Redesigning a Nanobody Against an Acyl Carrier Protein

The target is an acyl carrier protein from Actinomycetota, with this sequence: MSAAPMTPDQVLAVVQSAVATVLELDPDSVGRETRFRADLQADSLALVEIVEIVEETLAPLARSGFHIDDEDLDALTTVGEAVDYAVSRL

The starting binder is a nanobody: EVQLQASGGGFVQPGGSLRLSCAASGATFNTIAMGWFRQAPGKEREFVSAIISGGGTTHYYADSVKGRFTISRDNSKNTVYLQMNSLRAEDTATYYCAWAVAGRRRSASWYWGQGTQVTVSS

Backbone model:
Amino acid sequence: MSAAPMTPDQVLAVVQSAVATVLELDPDSVGRETRFRADLQADSLALVEIVEIVEETLAPLARSGFHIDDEDLDALTTVGEAVDYAVSRL
Amino acid sequence: EVQLQASGGGFVQPGGSLRLSCAASGATFNTIAMGWFRQAPGKEREFVSAIISGGGTTHYYADSVKGRFTISRDNSKNTVYLQMNSLRAEDTATYYCAWAVAGRRRSASWYWGQGTQVTVSS
């Protein structure tokens, strides 16, 4: 009884807000090509915090709950990769 | 810490229109999403529509309401609206507004209003 599948742009908006909140940035400065570590200087704690915000925001929008495996975080270099990962799990 | 007041429900004939409002108060400055869910008697709550704030403003609609419902916001009033056109009997439900607000801590919280009844019937 969940909503229609979210598009990548809709998920990107959530990720932008999460990044902006944790790192105190302007959300429109964060694009799909932005690298969490190299461009944003995010450390592992910041990445976990971003993930937690994304999970909590998306959970009621997903049919059966939404969870990001911490083991998968290391493979996500760019914001776009994180967006695509989240879309695939919705 | 966030309070939501939804209003604007009522009785309407099929094909009619209603506009719902949801005013928020409290600590809303880190709002990620704001929108509407609905629940008909004996059914599970379902998503209706949301505005998602990111680098810009993005709108999200359930397939069943696309083209008929329009979500909008008035930032000066901290209020979100749902314009419901071409209403059908299956739109009959209690409509709940909901806001996702992020803290600097490691999570977001969803806040829920009390709901407003929409009844579409001949």
């Amino acid at each position: 009884m969940s909503a229609a599948p979210m598009t990548p742009d809709q998920v990107l908006a959530v990720v932008q807000s999460a990044v902006a909140t944790v790192l105190e940035l302007d959300p429109d400065s964060v694009g799909r090509e932005t690298r969490f570590r190299a461009d944003l200087q995010a450390d592992s704690l910041a990445l976990v915090e971003i993930v937690e915000i994304v999970e909590e925001t998306l959970a009621p929008l997903a049919r059966s709950g939404f969870h990001i495996d911490d083991e998968d975080l290391d493979a996500l270099t760019t914001v776009g990769e994180a967006v695509d990962y989240a879309v695939s799990r919705l | 810490e966030v309070q939501l007041q939804a209003s604007g429900g009522g009785f309407v004939q099929p094909g009619g229109s209603l506009r719902l409002s949801c005013a928020a108060s409290g600590a809303t400055f880190n709002t990620i999403a704001m929108g509407w869910f609905r629940q008909a008697p004996g059914k599970e709550r379902e998503f209706v529509s949301a505005i998602i704030s990111g680098g810009g403003t993005t709108h999200y609609y359930a397939d069943s309401v696309k083209g008929r419902f329009t979500i909008s916001r008035d930032n000066s009033k901290n209020t979100v609206y749902l314009q419901m056109n071409s209403l059908r009997a299956e739109d009959t439900a209690t409509y709940y507004c909901a806001w996702a607000v992020a803290g600097r801590r490691r999570s977001a919280s969803w806040y829920w209003g009390q709901g407003t009844q929409v009844t579409v019937s001949s």

Numbering runs sequentially along each chain, and residues belong to the binder unless marked as the target's. The structures and binding effects described here may be plausible, but all are computed and none is measured.

The starting design lies across a largely helical surface. In CDR1, I32 rests on target V14, S17 and T57. In CDR2, I52 covers target A13 and V14, while S53, G55 and H59 make backbone hydrogen bonds with target S17, Q16 and Q10, respectively. Framework residues F47, Y60 and D63 meet the target's N-terminal loop, and CDR3 reaches the helix bearing target E49 through L61. Each candidate is built from the best design so far, called the working design.

1. The candidate combines G55R in CDR2 with R106Y and S107R in CDR3. G55 bonds to target Q16, R106 lies against target E49, and S107 grazes target I53. Relative to the working design, the swaps weaken the predicted association. R55 keeps the backbone bond, Y106 touches target V22 and E49, and R107 forms a salt bridge with target E56. These favorable-looking contacts do not explain the loss.

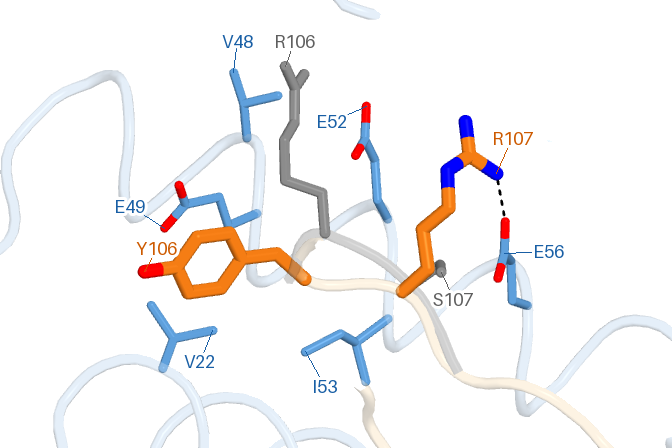
R106Y and S107R near target V22, E49 and E56, with old side chains gray, new ones orange and target residues blue. Here and below, any dashes link polar atoms that lie close in one sampled model; a bond that most other predictions lack is treated as absent in the text.

2. N30L and S107G replace residues that brush target T21 and I53, respectively. In the model, this variant looks like neither a better nor a worse binder, and it is set aside. L30 settles on target T21 and A108 gains a backbone bond to target E56, but R106 leaves target E49. The gains and loss may cancel.

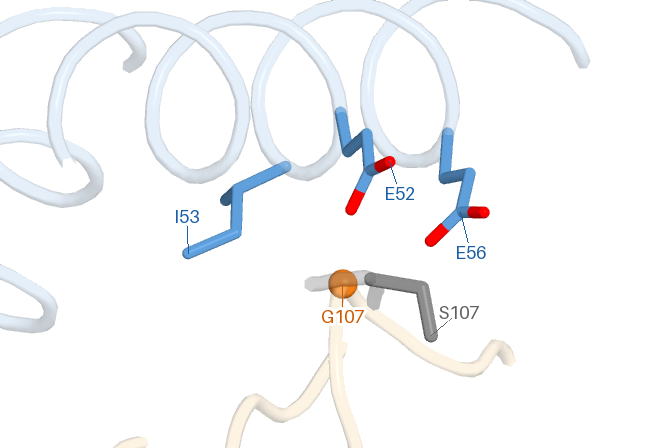
S107G beside target E52, I53 and E56.

3. N30D, M34K, G103S and W110S come together. N30 skims target T21, and M34 and G103 have no lasting contact. W110 covers target T57, P60 and L61 and bonds to the backbone of target E56 and T57. Predicted affinity falls sharply, and no reliable bound arrangement emerges. Losing the large indole ring could be responsible, as could placing lysine at 34, a position that usually faces the nanobody's core.

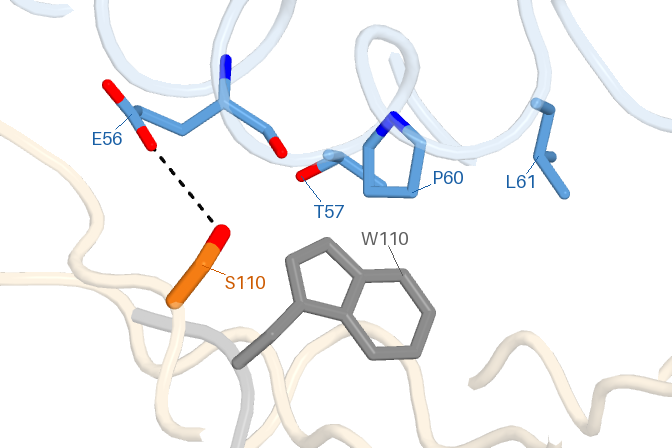
W110S with target E56, T57, P60 and L61.

4. The swaps are I32M, G54P and G103V. I32 sits on target V14, S17 and T57, G54 lies loosely near target A13, Q16, S17 and P27, and G103 is free of the target. Compared with the working design, the candidate shows a loss of predicted affinity. M32 also reaches target A18 and I53, and V103 stays free, but the backbone bonds of S53 and G55 disappear. Proline between them may constrain a turn that needs glycine's flexibility.

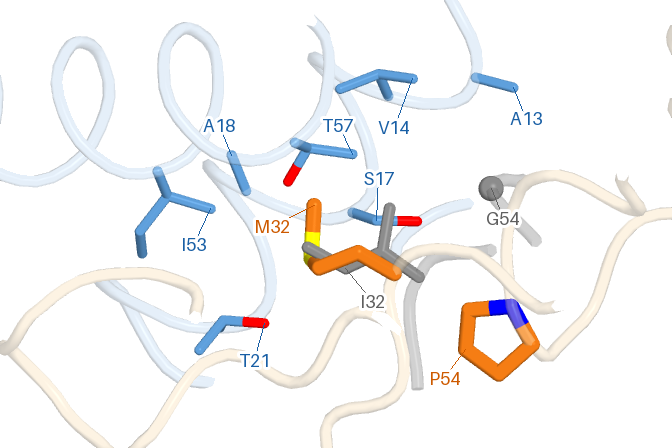
I32M and G54P among target V14, S17, A18, I53 and T57.

5. A33V in CDR1 accompanies A100I and R104S in CDR3. Only A100 touches the target, lightly, at T57. The swaps strengthen the predicted association, and the candidate becomes the working design. I100 presses on target E56 and T57, V33 just reaches target T57, and S104 remains free. Although I32 and W110 give up some contact with target T57, the larger nonpolar side chains plausibly fill this region better.

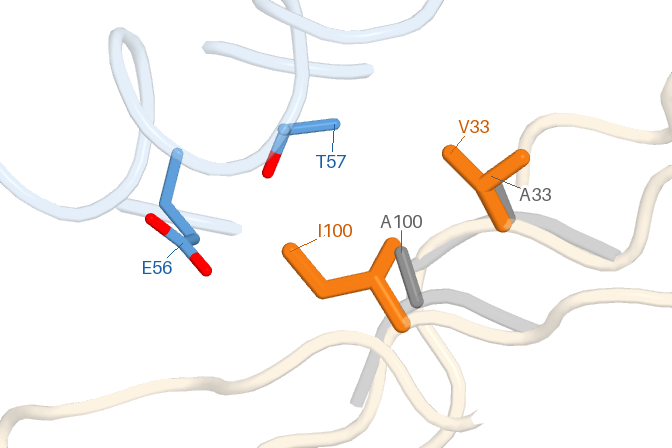
A100I and A33V next to target E56 and T57.

6. S53T is paired with S107G. S53 bonds through its backbone to target S17, and S107 now grazes target T21 and I53. The variant looks like a much worse binder in the prediction. The model cannot place it with confidence, so no contacts explain why such modest changes cost so much.

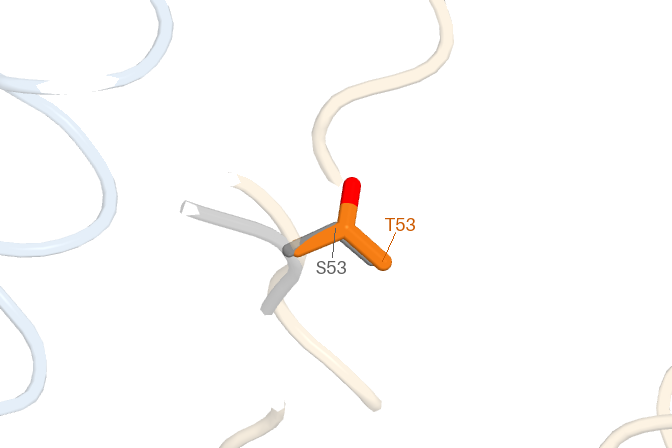
The S53T swap in the binder.

7. S53T and S107G return with T58V and R106S. T58 rests on target Q10, while R106 now bonds to the backbone of target V22 and forms a salt bridge with target E49. Predicted affinity rises, and all four swaps enter the working design. T53 keeps the bond to target S17, V58 touches target Q10 and A13, G107 brushes target I53, and S106 lets go. The contrast with candidate 6 points to T58V, R106S or both. Valine's methyl group may suit target A13 better than threonine's hydroxyl, and the salt bridge appears dispensable.

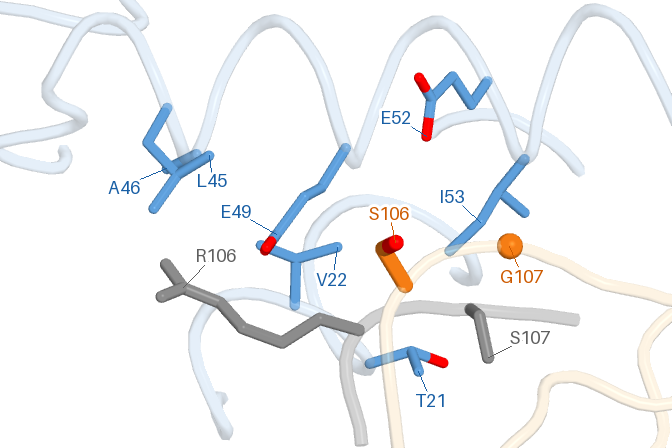
R106S and S107G near target V22, E49 and I53.

8. I100L, A102L and S106D all fall in CDR3. I100 lies on target E56 and T57, A102 lies on target T21, and S106 has no stable partner. The candidate shows a large loss of computed affinity. L100 keeps the same neighbors, L102 adds target I53, and D106 stays free, but I32, I52 and W110 each lose contact. The leucines may nudge the binder out of position, and aspartate may be unwelcome near this acidic target.

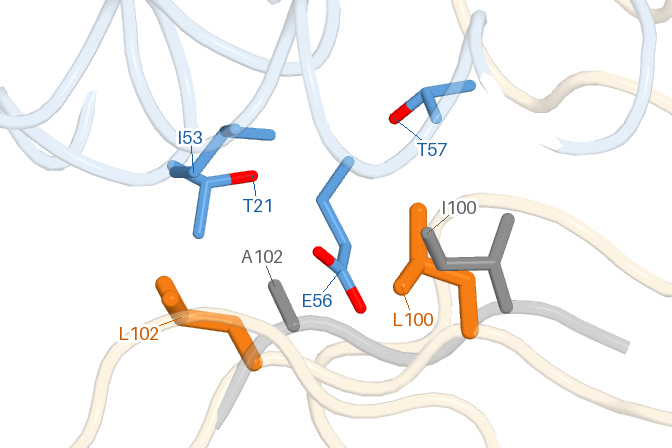
I100L and A102L against target T21, I53, E56 and T57.

9. The candidate carries N30D, V58T and W110S. N30 skims target T21, V58 touches target Q10 and A13, and W110 spans target E56, T57 and P60. Relative to the working design, the predicted association is greatly weakened. D30 sits much as N30 did, but S110 detaches, T58 loses target A13, and I100 loses target E56. The smaller or more polar replacements probably leave nonpolar surface uncovered.

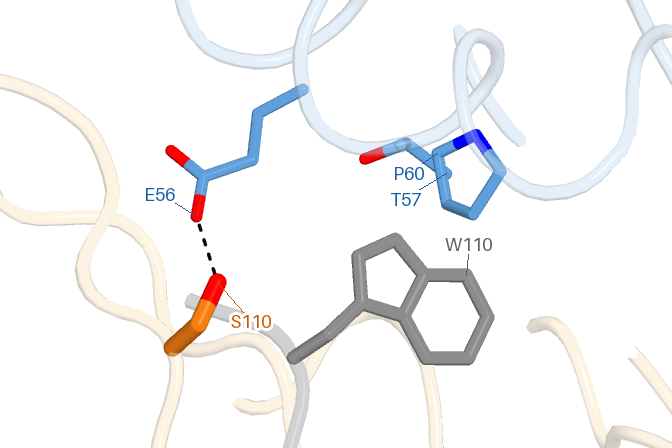
W110S with target E56, T57 and P60.

10. G54P, G55D and V58L alter CDR2, where G54 hovers near target P27, G55 bonds to target Q16, and V58 meets target Q10 and A13. The modelled variant looks like a far worse binder. P54 rests on target P27, but D55 loses the bond and L58 makes only glancing contact. As in candidate 4, proline may distort the turn, and aspartate also brings negative charge toward target D28.

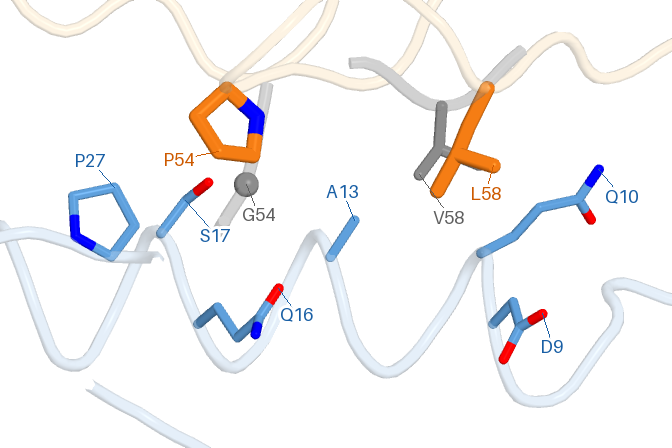
V58L and G54P near target Q10, A13, Q16 and P27.

11. G55L and A108S replace the glycine bonded to target Q16 and an alanine resting on target I53. Expected affinity falls steeply, and the binder's placement becomes uncertain. Leucine may fit the polar surroundings of the turn poorly, or serine may be a poor partner for the target's isoleucine.

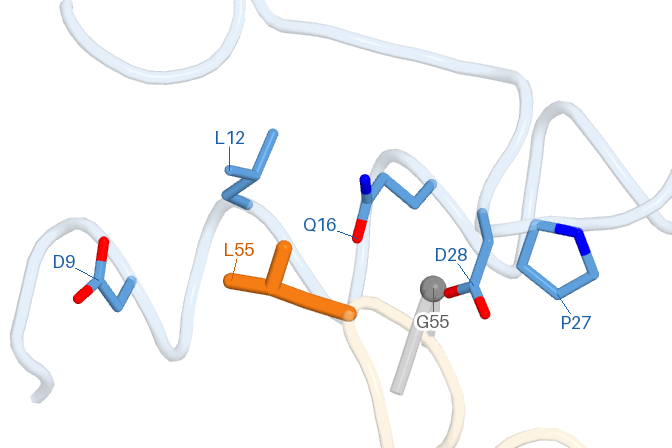
G55L near target Q16, P27 and D28.

12. The swaps are I52L, G55S, S106Y and S109R. I52 covers target Q10, A13 and V14, G55 bonds to target Q16, S106 is free, and S109 brushes target E56. Compared with the working design, this binder loses much of its predicted affinity. Without a dependable model of the complex, the loss cannot be assigned to any one swap.

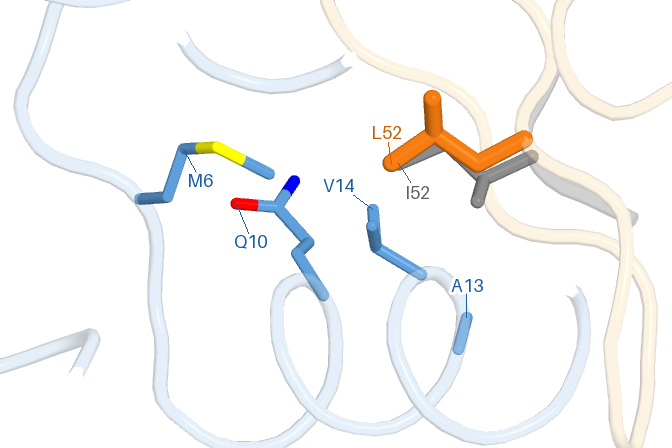
I52L with target M6, Q10, A13 and V14.

13. G103S is combined with W110I. G103 makes no lasting contact, whereas W110 covers target E56, T57 and P60 and bonds to the target backbone. The swaps strengthen the predicted association and are carried into the working design. S103 grazes target T21 and I53, and I110 keeps only target P60. Meanwhile I32 regains target V14 and T57, and I100 trades target E56 for P60, though V58 loses target A13. Isoleucine may let its neighbors settle closer while preserving nonpolar cover that serine could not provide.

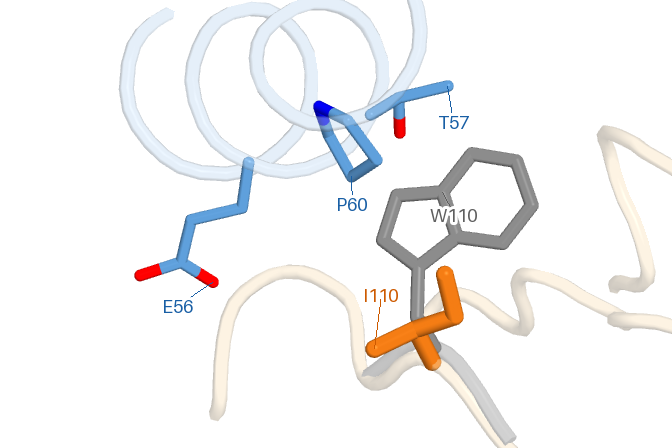
W110I beside target E56, T57 and P60.

14. S103L and S104T change adjacent CDR3 residues. S103 skims target T21 and I53, and S104 now rests on target T21. The variant looks about equal to the working design in predicted binding and is not retained. L103 has no stable contact and T104 only brushes target T21, suggesting that this edge contributes little.

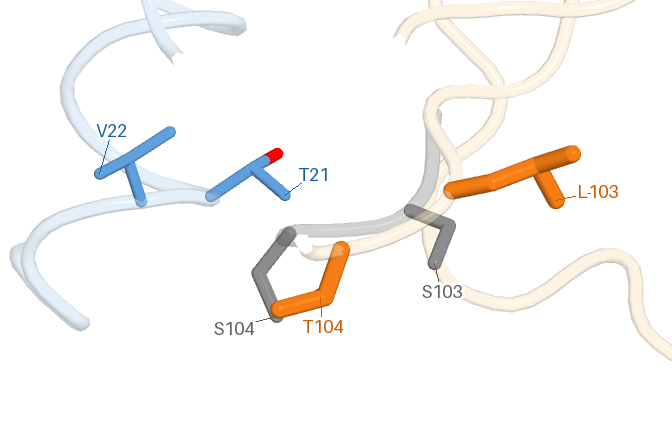
S104T and S103L near target T21 and V22.

15. G55S and S103Y replace the glycine bonded to target Q16 and the serine skimming target T21 and I53. Computed affinity holds steady, so the working design stands. S55 keeps the backbone bond and adds a hydrogen bond to target D28, Y103 remains peripheral, and S104 leaves target T21. The turn seems to accept a small polar residue at 55.

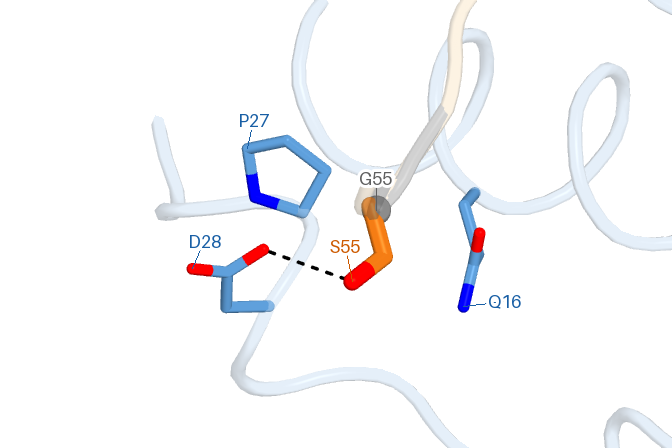
G55S with target Q16, P27 and D28.

16. I52L is paired with S104E. I52 lies on target Q10 and A13, and S104 on target T21. The candidate shows a large loss of predicted affinity. L52 shifts to target V14, while E104 comes close to the like charge of target E24. Leucine's different branching and charge repulsion are both plausible causes.

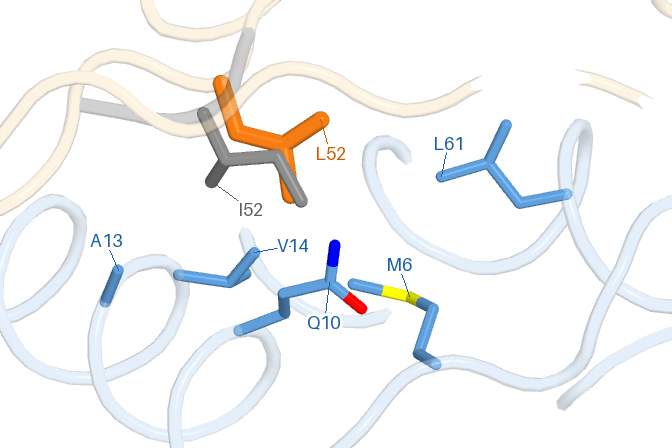
I52L among target Q10, A13 and V14.

17. T53L and S104T replace the threonine bonded to target S17 and the serine on target T21. Relative to the working design, they leave the predicted association essentially unaltered and are not adopted. Both contacts persist, probably because the bond at 53 uses the backbone and threonine resembles serine at 104.

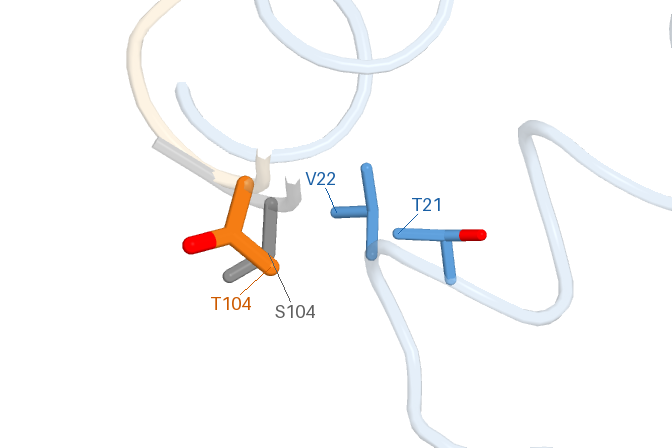
S104T beside target T21 and V22.

18. The candidate combines I52R, G54D, V58T and S104W. I52 covers target Q10 and A13, G54 lies loosely near target Q16 and S17, V58 touches target Q10, and S104 touches target T21. It looks like a far worse binder in the prediction, with no trustworthy placement. Arginine on a largely nonpolar patch and loss of the turn's glycine are reasonable suspects, though neither is isolated.

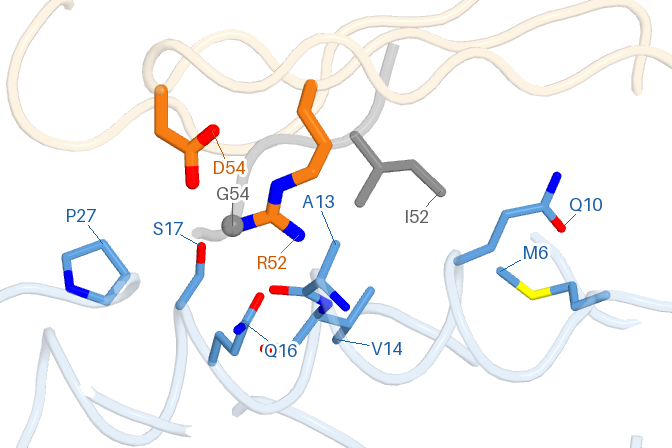
I52R and G54D, laid onto the earlier design's pose, near target Q10, A13, V14 and S17.

The best design overall is candidate 13, which is confidently modelled and predicted to bind far better than the start. It carries A33V, S53T, T58V, A100I, G103S, R104S, R106S, S107G and W110I, giving this sequence: EVQLQASGGGFVQPGGSLRLSCAASGATFNTIVMGWFRQAPGKEREFVSAIITGGGTVHYYADSVKGRFTISRDNSKNTVYLQMNSLRAEDTATYYCAWIVASSRSGASIYWGQGTQVTVSS

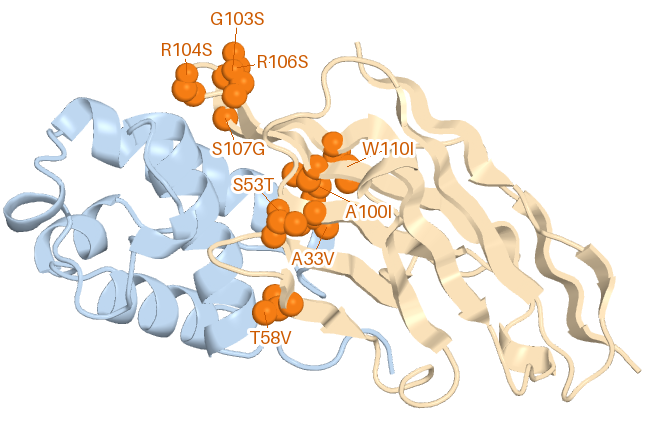
The whole final complex, with the target pale blue, the binder pale orange and side chains that differ from the start as orange spheres.

The predictions favor compact, branched nonpolar side chains over this target's helices: I32 on target V14, S17 and T57, I52 and V58 around target Q10 and A13, and I100 and I110 around target T57 and P60. They also favor keeping the CDR2 backbone bonds to target Q10, Q16 and S17, with glycine at 54 and glycine or serine at 55. Small residues at 102 and 108 suit the surface around target T21, I53 and E56, while framework F47, Y60 and D63 hold the target's N-terminal loop. Positions 53 and 103 can accept larger side chains, and salt bridges to target E49 or E56 appear unnecessary.

Because every swap came with others, the warnings are inferences. The predictions disfavor designs that replace I52, put proline at 54 or serine at 110, or add acidic side chains near the target's own carboxylates.